# Side-chain swaps in an antibody Fv designed against ThiS

The target was the bacterial sulfur carrier protein ThiS.

Target sequence: MSSPERITVDVNGRPVEVPPGAPVPDVLHAAGIPADRKGIAVALDGAVVPRSQWAETQVDPGAVLEVVTATQGG

Starting Fv, with each chain numbered sequentially: VH: EVQLVESGGGLVQPGGSLRLSCAASGFTISDYYMHWVRQAPGKGLEWVASIYAGSGDTYYADSVKGRFTISADTSKNTAYLQMNSLRAEDTAVYYCARDYRKSGGDYAMDYWGQGTLVTVSS VL: DIQMTQSPSSLSASVGDRVTITCRASQSIGRALAWYQQKPGKAPKLLIYSASKLQSGVPSRFSGSRSGTDFTLTISSLQPEDFATYYCQQGLSFDEIQLTFGQGTKVEIK

Here is the predicted structure of the unmutated complex.
């Protein structure tokens, strides 16, 4: 994906570059996190974003995404 | 005006079964997540099960999976907890509670019933 | 699983004291944390949701805050009716719901 401009967002403390207006799934992909993986919760700037709203939720420059993975079996 | 009334608690032998009811008034149960939370005597709160009554999606704590079934009857505005294969460690007051959100996000329980006691003893 | 570690397990304080209770999540939960008050023989009562939002009807002396995975409930001026046990609860939204309460903090009035 190519764009004349990119923004930086923080994903679990690591800087990630994405196009302006990237939705949550694209940010997860850029961070190496498969968006179709089950057991993932996301908070954008501290507010939990339900999976049903990920595709329509866009990030701004400097956004902080907290991605939490549920531990299976232990 | 929101009220939740649990019923169906009692004394039961290990291995027995019991069905708890949570009658809701002042809101439409199909719009909310409903939770069961238990508290053993002198102990803290433990989440047991949740249902989104509108879709029937259900969720269980590991300690009760395979033994307990949460359900809802939207025509009666009532949630249920069927408890099978009961054990002594299931002895607790069982509360039903409504989640404050109509849609997903974070979960918190804004209204609680007064609880019903389940005692599992020989 | 997300573990909630609550401290202290109990405390004694005088009317008028500022009281703080802490809950730490074993991993990030965003602001998905609730605080409850429970008096003996009664159901829990929601005080704070979304880490810092005050539930309707709850006195303004109660407040909540977040710093990373540390969450604090503060009672700015303890009143006699605040004798109770307080619980935190993580409420993070997954595909699968797995809710966890802290162990509780018993607040005793001197």
């Amino acid at each position: 994906m190519s764009s004349p401009e990119r923004i930086t967002v923080d994903v679990n403390g690591r800087p990630v570059e994405v196009p302006p207006g990237a939705p949550v799934p694209d940010v997860l992909h850029a961070a190496g996190i498969p968006a179709d993986r089950k057991g993932i919760a996301v908070a954008l700037d501290g507010a939990v974003v339900p999976r049903s709203q990920w595709a329509e939720t866009q990030v701004d420059p400097g956004a902080v995404l907290e991605v939490v993975t549920a531990t299976q079996g232990g | 005006e929101v009220q939740l009334v649990e019923s169906g608690g009692g004394l039961v032998q290990p291995g027995g079964s019991l069905r708890l009811s949570c009658a809701a008034s002042g809101f439409t149960i199909s719009d909310y997540y409903m939770h069961w939370v238990r508290q053993a005597p002198g102990k803290g709160l433990e989440w047991v099960a949740s249902i989104y009554a509108g879709s029937g999606d259900t969720y269980y704590a590991d300690s009760v999976k395979g033994r307990f079934t949460i359900s809802a009857d939207t025509s009666k505005n009532t949630a249920y907890l069927q408890m099978n294969s009961l054990r002594a460690e299931d002895t607790a007051v069982y509360y039903c509670a409504r989640d404050y959100r109509k849609s997903g996000g974070d979960y918190a329980m804004d209204y609680w019933g007064q609880g019903t006691l389940v005692t599992v003893s020989s | 699983d997300i573990q909630m570690t609550q401290s202290p397990s109990s405390l004694s304080a005088s009317v008028g004291d500022r009281v703080t209770i802490t809950c730490r999540a074993s991993q990030s939960i965003g602001r998905a944390l609730a605080w409850y008050q429970q008096k003996p023989g009664k159901a829990p009562k929601l005080l704070i949701y979304s880490a810092s939002k005050l539930q309707s009807g709850v006195p303004s002396r109660f407040s909540g805050s977040r710093s990373g995975t540390d969450f604090t409930l503060t009672i700015s001026s303890l009143q006699p009716e605040d004798f109770a046990t307080y619980y935190c609860q993580q409420g993070l939204s997954f595909d699968e719901i797995q809710l966890t309460f802290g162990q509780g903090t018993k607040v005793e009035i001197k």

All structures and outcomes described here were predicted by a model, and none was measured in an experiment.

## The light-chain loops and the neighbouring CDR-H3

The first candidate carried light-chain S28E, replacing a CDR-L1 serine that hydrogen-bonded to target E66. It scored far below the starting design and was dropped. The model could not place this Fv on the target with confidence. Glutamate was probably too large for the site, and it would also have brought a negative charge close to that of target E66.

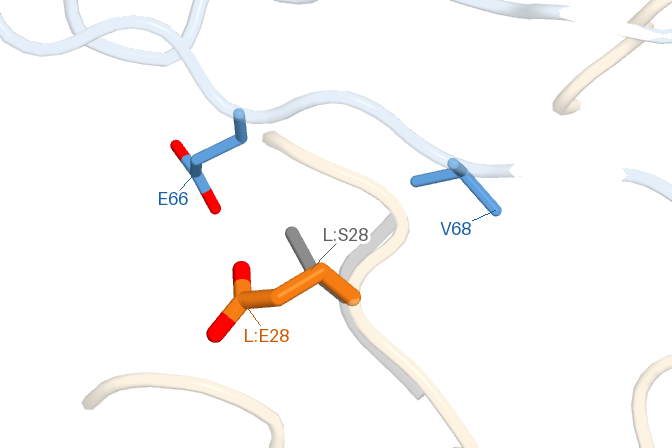
Light-chain S28E is overlaid on the earlier pose beside target E66 and V68, with the old side chain in gray, the new one in orange and target residues in blue. Each close-up shows one of several predicted models, with close polar atoms joined by dashes; the text follows the consensus of the predictions, so the two can differ.

The next candidate combined light-chain S93L, F94L and D95S in CDR-L3. The serine had only grazed target A41 and V48, whereas the phenylalanine lay across target G39, I40, A41, V68, T69 and A70. The aspartate had touched target K38, hydrogen-bonded to the backbone of target G39 and formed a salt bridge with target R51. Together the swaps were predicted to be harmless but no improvement, so the starting design was retained. Light-chain L94 reached only target G39, I40 and A41, and the other two new residues made no lasting contact. The pose shifted, however: heavy-chain D106 met target V48, light-chain I97 met target A70, and light-chain Q27 hydrogen-bonded to the backbone of target T69. These gains may have offset the losses.

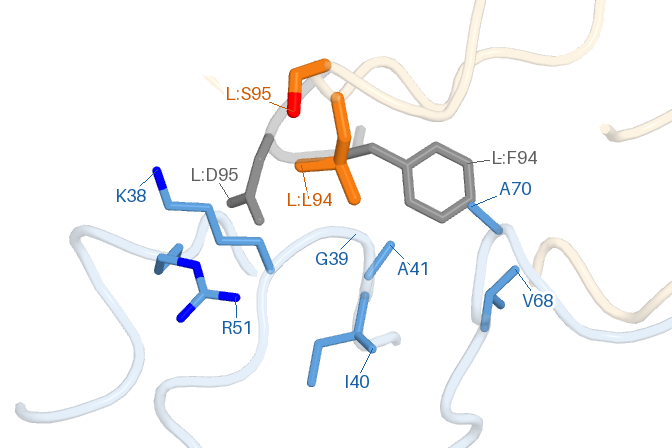
Light-chain F94L and D95S are shown with target K38, G39, I40, A41, R51, V68 and A70.

Heavy-chain T103 was then introduced by the swap S103T, together with light-chain G30N and Q98S. Of the old residues, only the glycine approached the target, brushing A43, G46 and E66. This candidate was a better predicted binder and became the best design so far, carrying all three swaps forward. Heavy-chain T103 rested against target Q53, and light-chain N30 lay against target A43 and E66, hydrogen-bonding to the latter. Light-chain S98 made no persistent contact.

Elsewhere, heavy-chain R101 hydrogen-bonded to the backbone of target V48, which heavy-chain D106 now touched. Light-chain Q27 traded its contact with target V68 for a hydrogen bond to the backbone of target T69, and light-chain R31 lost its backbone hydrogen bond with target G46. Broader engagement by both chains probably helped, although no single swap could be credited.

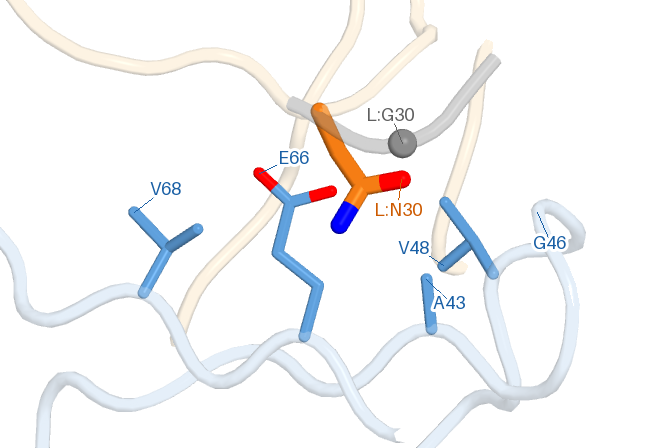
Light-chain G30N is shown with target A43, G46, V48, E66 and V68.

Light-chain S28W replaced a serine that now touched target V68 as well as hydrogen-bonding to target E66. The candidate was predicted to bind far worse than the best design so far and was discarded. No reliable binding arrangement emerged. Since tryptophan and glutamate differ greatly in chemistry but are both larger than serine, limited room was the simplest explanation for both results.

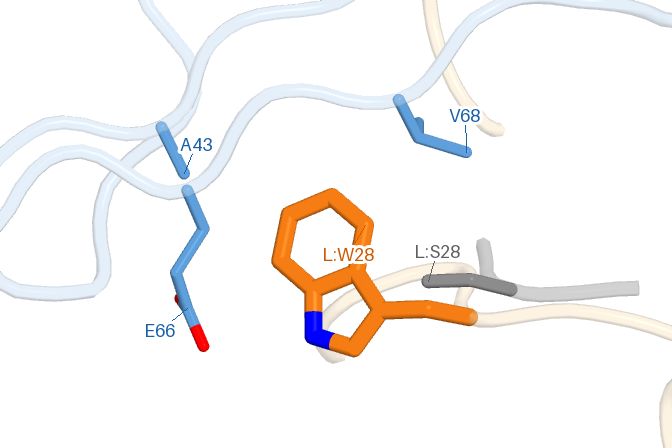
Light-chain S28W is shown with target A43, E66 and V68.

Light-chain F94Y added a hydroxyl to the ring that covered target G39 to A41 and V68 to A70. The swap was predicted to be very harmful and was not kept. The model no longer settled on a trustworthy complex. This patch consists largely of backbone and nonpolar side chains, and it may have offered the hydroxyl neither space nor a suitably placed hydrogen-bond partner.

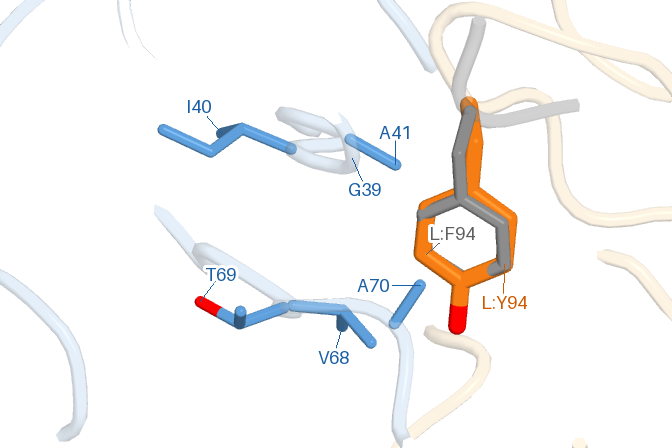
Light-chain F94Y is shown with target G39, I40, A41, V68, T69 and A70.

## CDR-H3 and the surface around target V48

Another candidate joined heavy-chain G105R to light-chain S93L and F94L. The glycine had skimmed target V48 and P50, the serine had skimmed target A41, and the phenylalanine had covered its usual patch around target A41 and V68. The combination scored far below the best design so far and was set aside. Its position on the target was too uncertain to assign contacts. Both light-chain swaps had been tolerated earlier, which cast suspicion on the bulky arginine, but that tolerance was seen in a different sequence and a shifted pose.

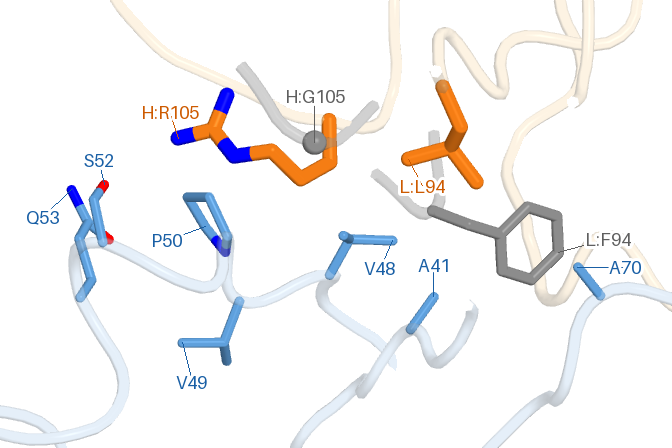
Light-chain F94L and heavy-chain G105R are overlaid on the earlier pose with target A41, V48, V49, P50, S52, Q53 and A70.

Heavy-chain D106N exchanged an aspartate lying against target V48 for its neutral amide counterpart. By the model, this candidate was far less likely to bind, and the aspartate stayed. No dependable pose was found. The two side chains are nearly the same size, suggesting that the negative charge mattered, although a contact with valine did not explain why.

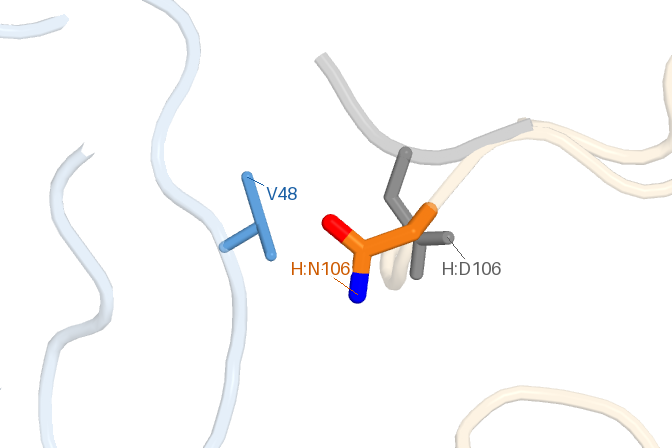
Heavy-chain D106N is overlaid on the earlier pose beside target V48.

Heavy-chain G105L, tried alone, put a branched side chain on the glycine that lightly contacted target V48 and P50. The result was a much poorer predicted binder and was not carried forward. The model could not locate the Fv reliably on ThiS. As with arginine here, the loop may have run too close to the target to admit a large side chain, or may have needed a backbone shape that favors glycine.

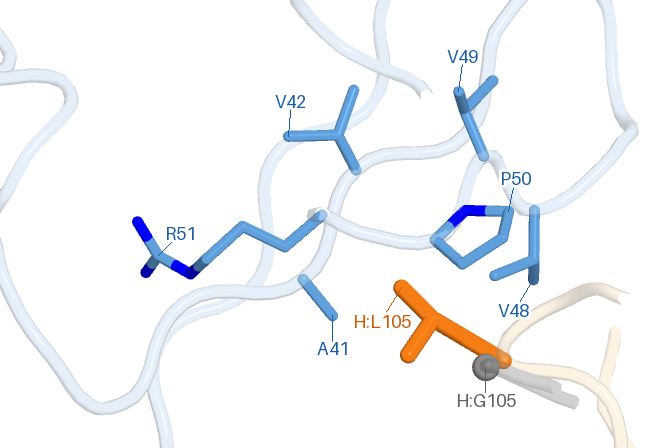
Heavy-chain G105L is overlaid on the earlier pose with target A41, V42 and V48 to R51.

Heavy-chain D106E lengthened the acidic side chain next to target V48 by one methylene group. This candidate scored above the best design so far and took its place. The glutamate kept the contact with target V48. In the light chain, R31 gained a salt bridge with target E66, while S28 lost its hydrogen bond to that residue and its contact with target V68. Light-chain N30 no longer lay closely against target E66 but still hydrogen-bonded to it. Taken with the asparagine result, this suggested a preference for an acid at heavy-chain 106, with the extra reach perhaps letting the interface settle differently.

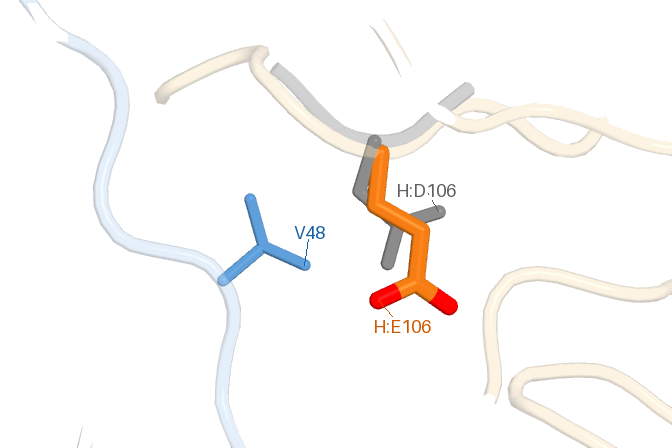
Heavy-chain D106E is shown beside target V48.

## CDR-L3, CDR-L1 and the tip of CDR-H3

Light-chain D95H replaced the aspartate that touched target K38, hydrogen-bonded to the backbone of target G39 and paired with target R51. Predicted binding was far worse, and the swap was rejected. The modelled complex was too uncertain to interpret. Loss of the charge was probably not the whole cause, because serine had been tolerated here alongside other swaps. The larger histidine ring may have fitted poorly near these two basic target residues.

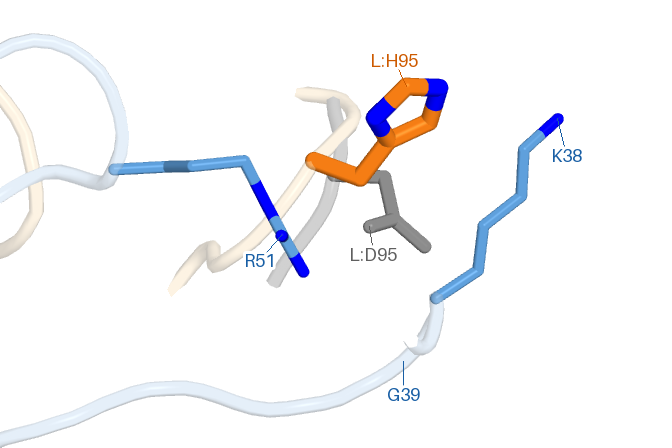
Light-chain D95H is overlaid on the earlier pose with target K38, G39 and R51.

Heavy-chain G104L was tested with light-chain S93E and F94Y. The glycine and serine had made only glancing contacts, with target P50 and A41 respectively, while the phenylalanine spanned target G39 to A41 and V68 to A70. The candidate scored far below the best design so far and was dropped. It had no well-defined pose. The tyrosine swap had been very harmful alone in an earlier prediction and could have sufficed here, so little could be inferred about the other two.

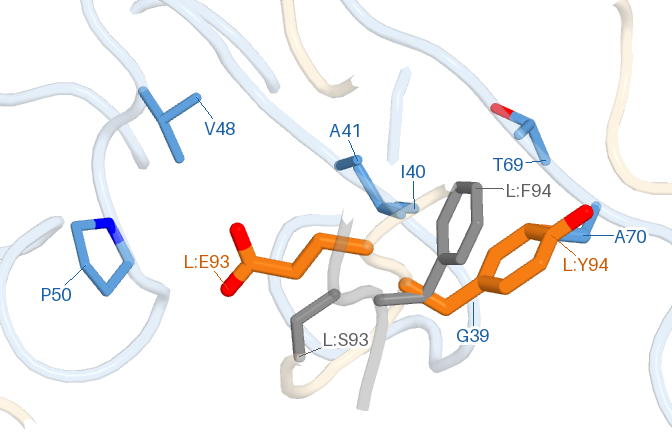
Light-chain F94Y and S93E are shown with target G39, I40, A41, V48, P50, T69 and A70.

The following candidate carried heavy-chain G104M with light-chain N30S and F94L. These replaced the glycine at the edge of target P50, the asparagine hydrogen-bonded to target E66, and the ring over the patch around target A41 and V68. The set was predicted to be very harmful, and none of it was kept. The model gave no credible placement. Crowding in CDR-H3, a lost hydrogen bond and reduced nonpolar coverage were all plausible causes but could not be separated.

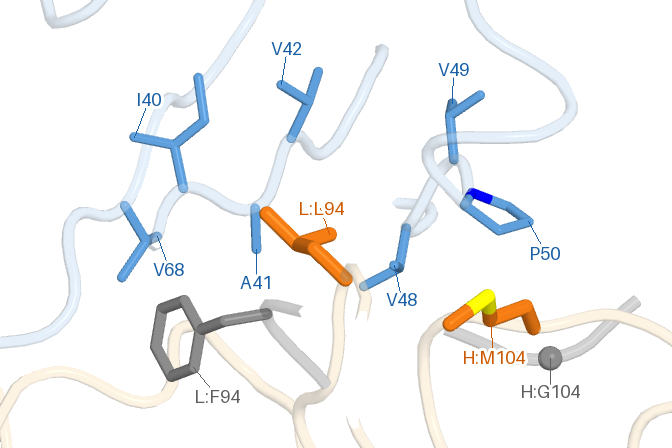
Light-chain F94L and heavy-chain G104M are overlaid on the earlier pose with target I40 to V42, V48 to P50 and V68.

Heavy-chain G104D was combined with light-chain R31N and L92Y. The glycine had brushed target P50, the arginine had formed a salt bridge with target E66, and the leucine had nestled against target A41, V48 and V68. The model rated this candidate much less likely to bind, leaving the best design so far unchanged. Its contacts could not be established. Removing the salt bridge or forcing tyrosine into a leucine-sized space might have been responsible. Every candidate lacking heavy-chain G104 had fared badly, but that glycine was never changed alone.

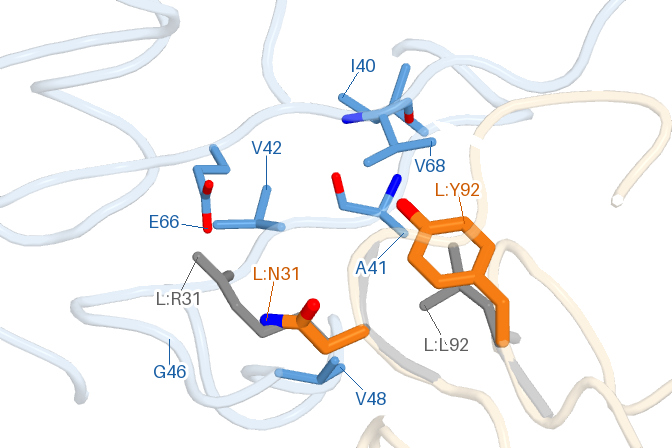
Light-chain L92Y and R31N are overlaid on the earlier pose with target I40, A41, V42, G46, V48, E66 and V68.

Light-chain N30L replaced the asparagine hydrogen-bonded to target E66 with a nonpolar side chain of similar size. The swap was predicted to be helpful, and the candidate became the best design so far. The leucine lay across target A41, V42, A43, E66 and V68. Light-chain S28 regained its contact with target V68 as light-chain L92 lost its own, and the salt bridge to target E66 passed from light-chain R31 to light-chain framework residue R66. Covering this largely nonpolar strand surface was apparently worth more than the hydrogen bond, perhaps because target E66 still had a charged partner.

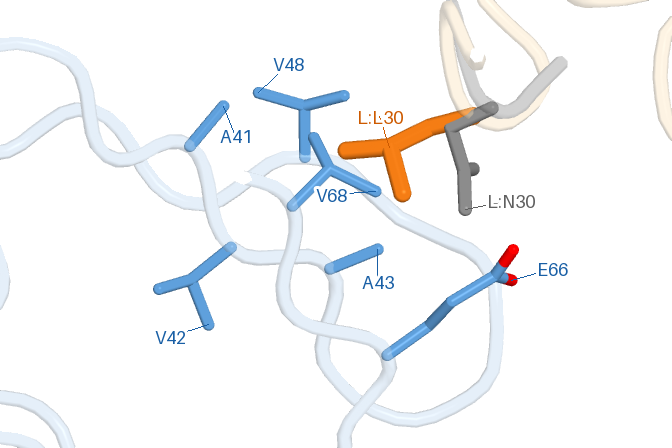
Light-chain N30L is shown with target A41, V42, A43, V48, E66 and V68.

## The base of CDR-H3

Heavy-chain A108S added a hydroxyl to a residue with no sustained target contact. The candidate scored about level with the best design so far and was not adopted. The serine also stayed clear of the target, which probably explained the lack of effect.

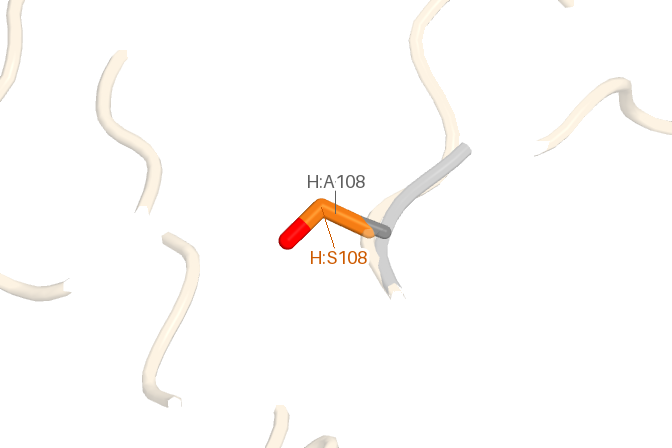
Heavy-chain A108S is shown, with no target residue near enough to draw.

Heavy-chain Y107H changed the adjacent tyrosine, which likewise had no consistent partner on the target. Predicted binding was essentially unchanged, and the tyrosine was retained. Histidine gained no lasting contact, suggesting that neither ring contributed much to the interface.

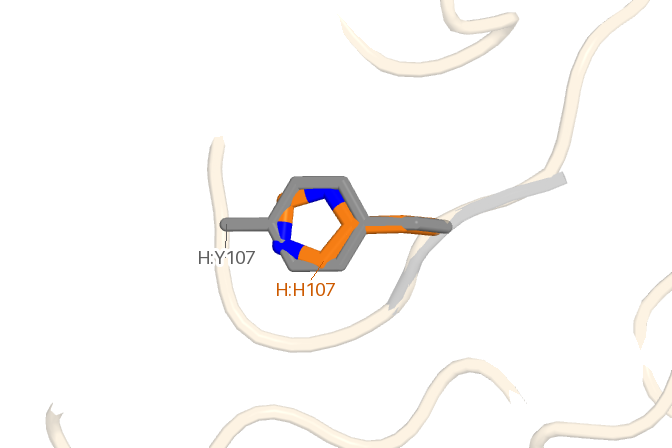
Heavy-chain Y107H is shown, with no target residue near enough to draw.

## The interface as a whole

The best design overall carried heavy-chain S103T and D106E with light-chain G30L, reached by way of asparagine, and Q98S. It was a far better predicted binder than the starting Fv, and its interface was modelled with moderate confidence.

Its sequence was: VH: EVQLVESGGGLVQPGGSLRLSCAASGFTISDYYMHWVRQAPGKGLEWVASIYAGSGDTYYADSVKGRFTISADTSKNTAYLQMNSLRAEDTAVYYCARDYRKTGGEYAMDYWGQGTLVTVSS VL: DIQMTQSPSSLSASVGDRVTITCRASQSILRALAWYQQKPGKAPKLLIYSASKLQSGVPSRFSGSRSGTDFTLTISSLQPEDFATYYCQQGLSFDEISLTFGQGTKVEIK

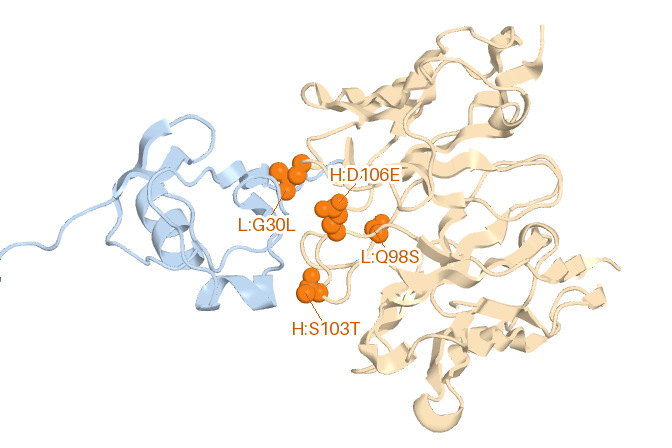
The whole final complex is shown with the target in pale blue, the binder in pale orange and the side chains that differ from the start as orange spheres.

The predictions favored nonpolar coverage of the target strands around A41, A43 and V68, supplied by light-chain L30, L92 and F94. Leucine outperformed asparagine at light-chain 30. At light-chain 94, phenylalanine covered more of the target than leucine, which was tolerated only in one combination with a shifted pose. Polar contacts bordered this patch: light-chain R66 paired with target E66, light-chain Q27 hydrogen-bonded to target T71, and light-chain D95 engaged target K38 and the G39 backbone, though its salt bridge with target R51 was absent from the final model.

In the heavy chain, the predictions favored an acid at 106, preferably glutamate, against target V48. Heavy-chain R101 and T103 extended the interface to the backbone of target V48 and to target Q53, although neither was tested alone. Heavy-chain 107 and 108 tolerated the swaps tried without benefit.

The predictions also favored keeping small residues where the loops ran close to ThiS: serine at light-chain 28, glycine at heavy-chain 105 and, less certainly, glycine at heavy-chain 104. By the model, the changes to avoid were large side chains at those positions, tyrosine at light-chain 94, histidine at light-chain 95 and asparagine in place of the acid at heavy-chain 106.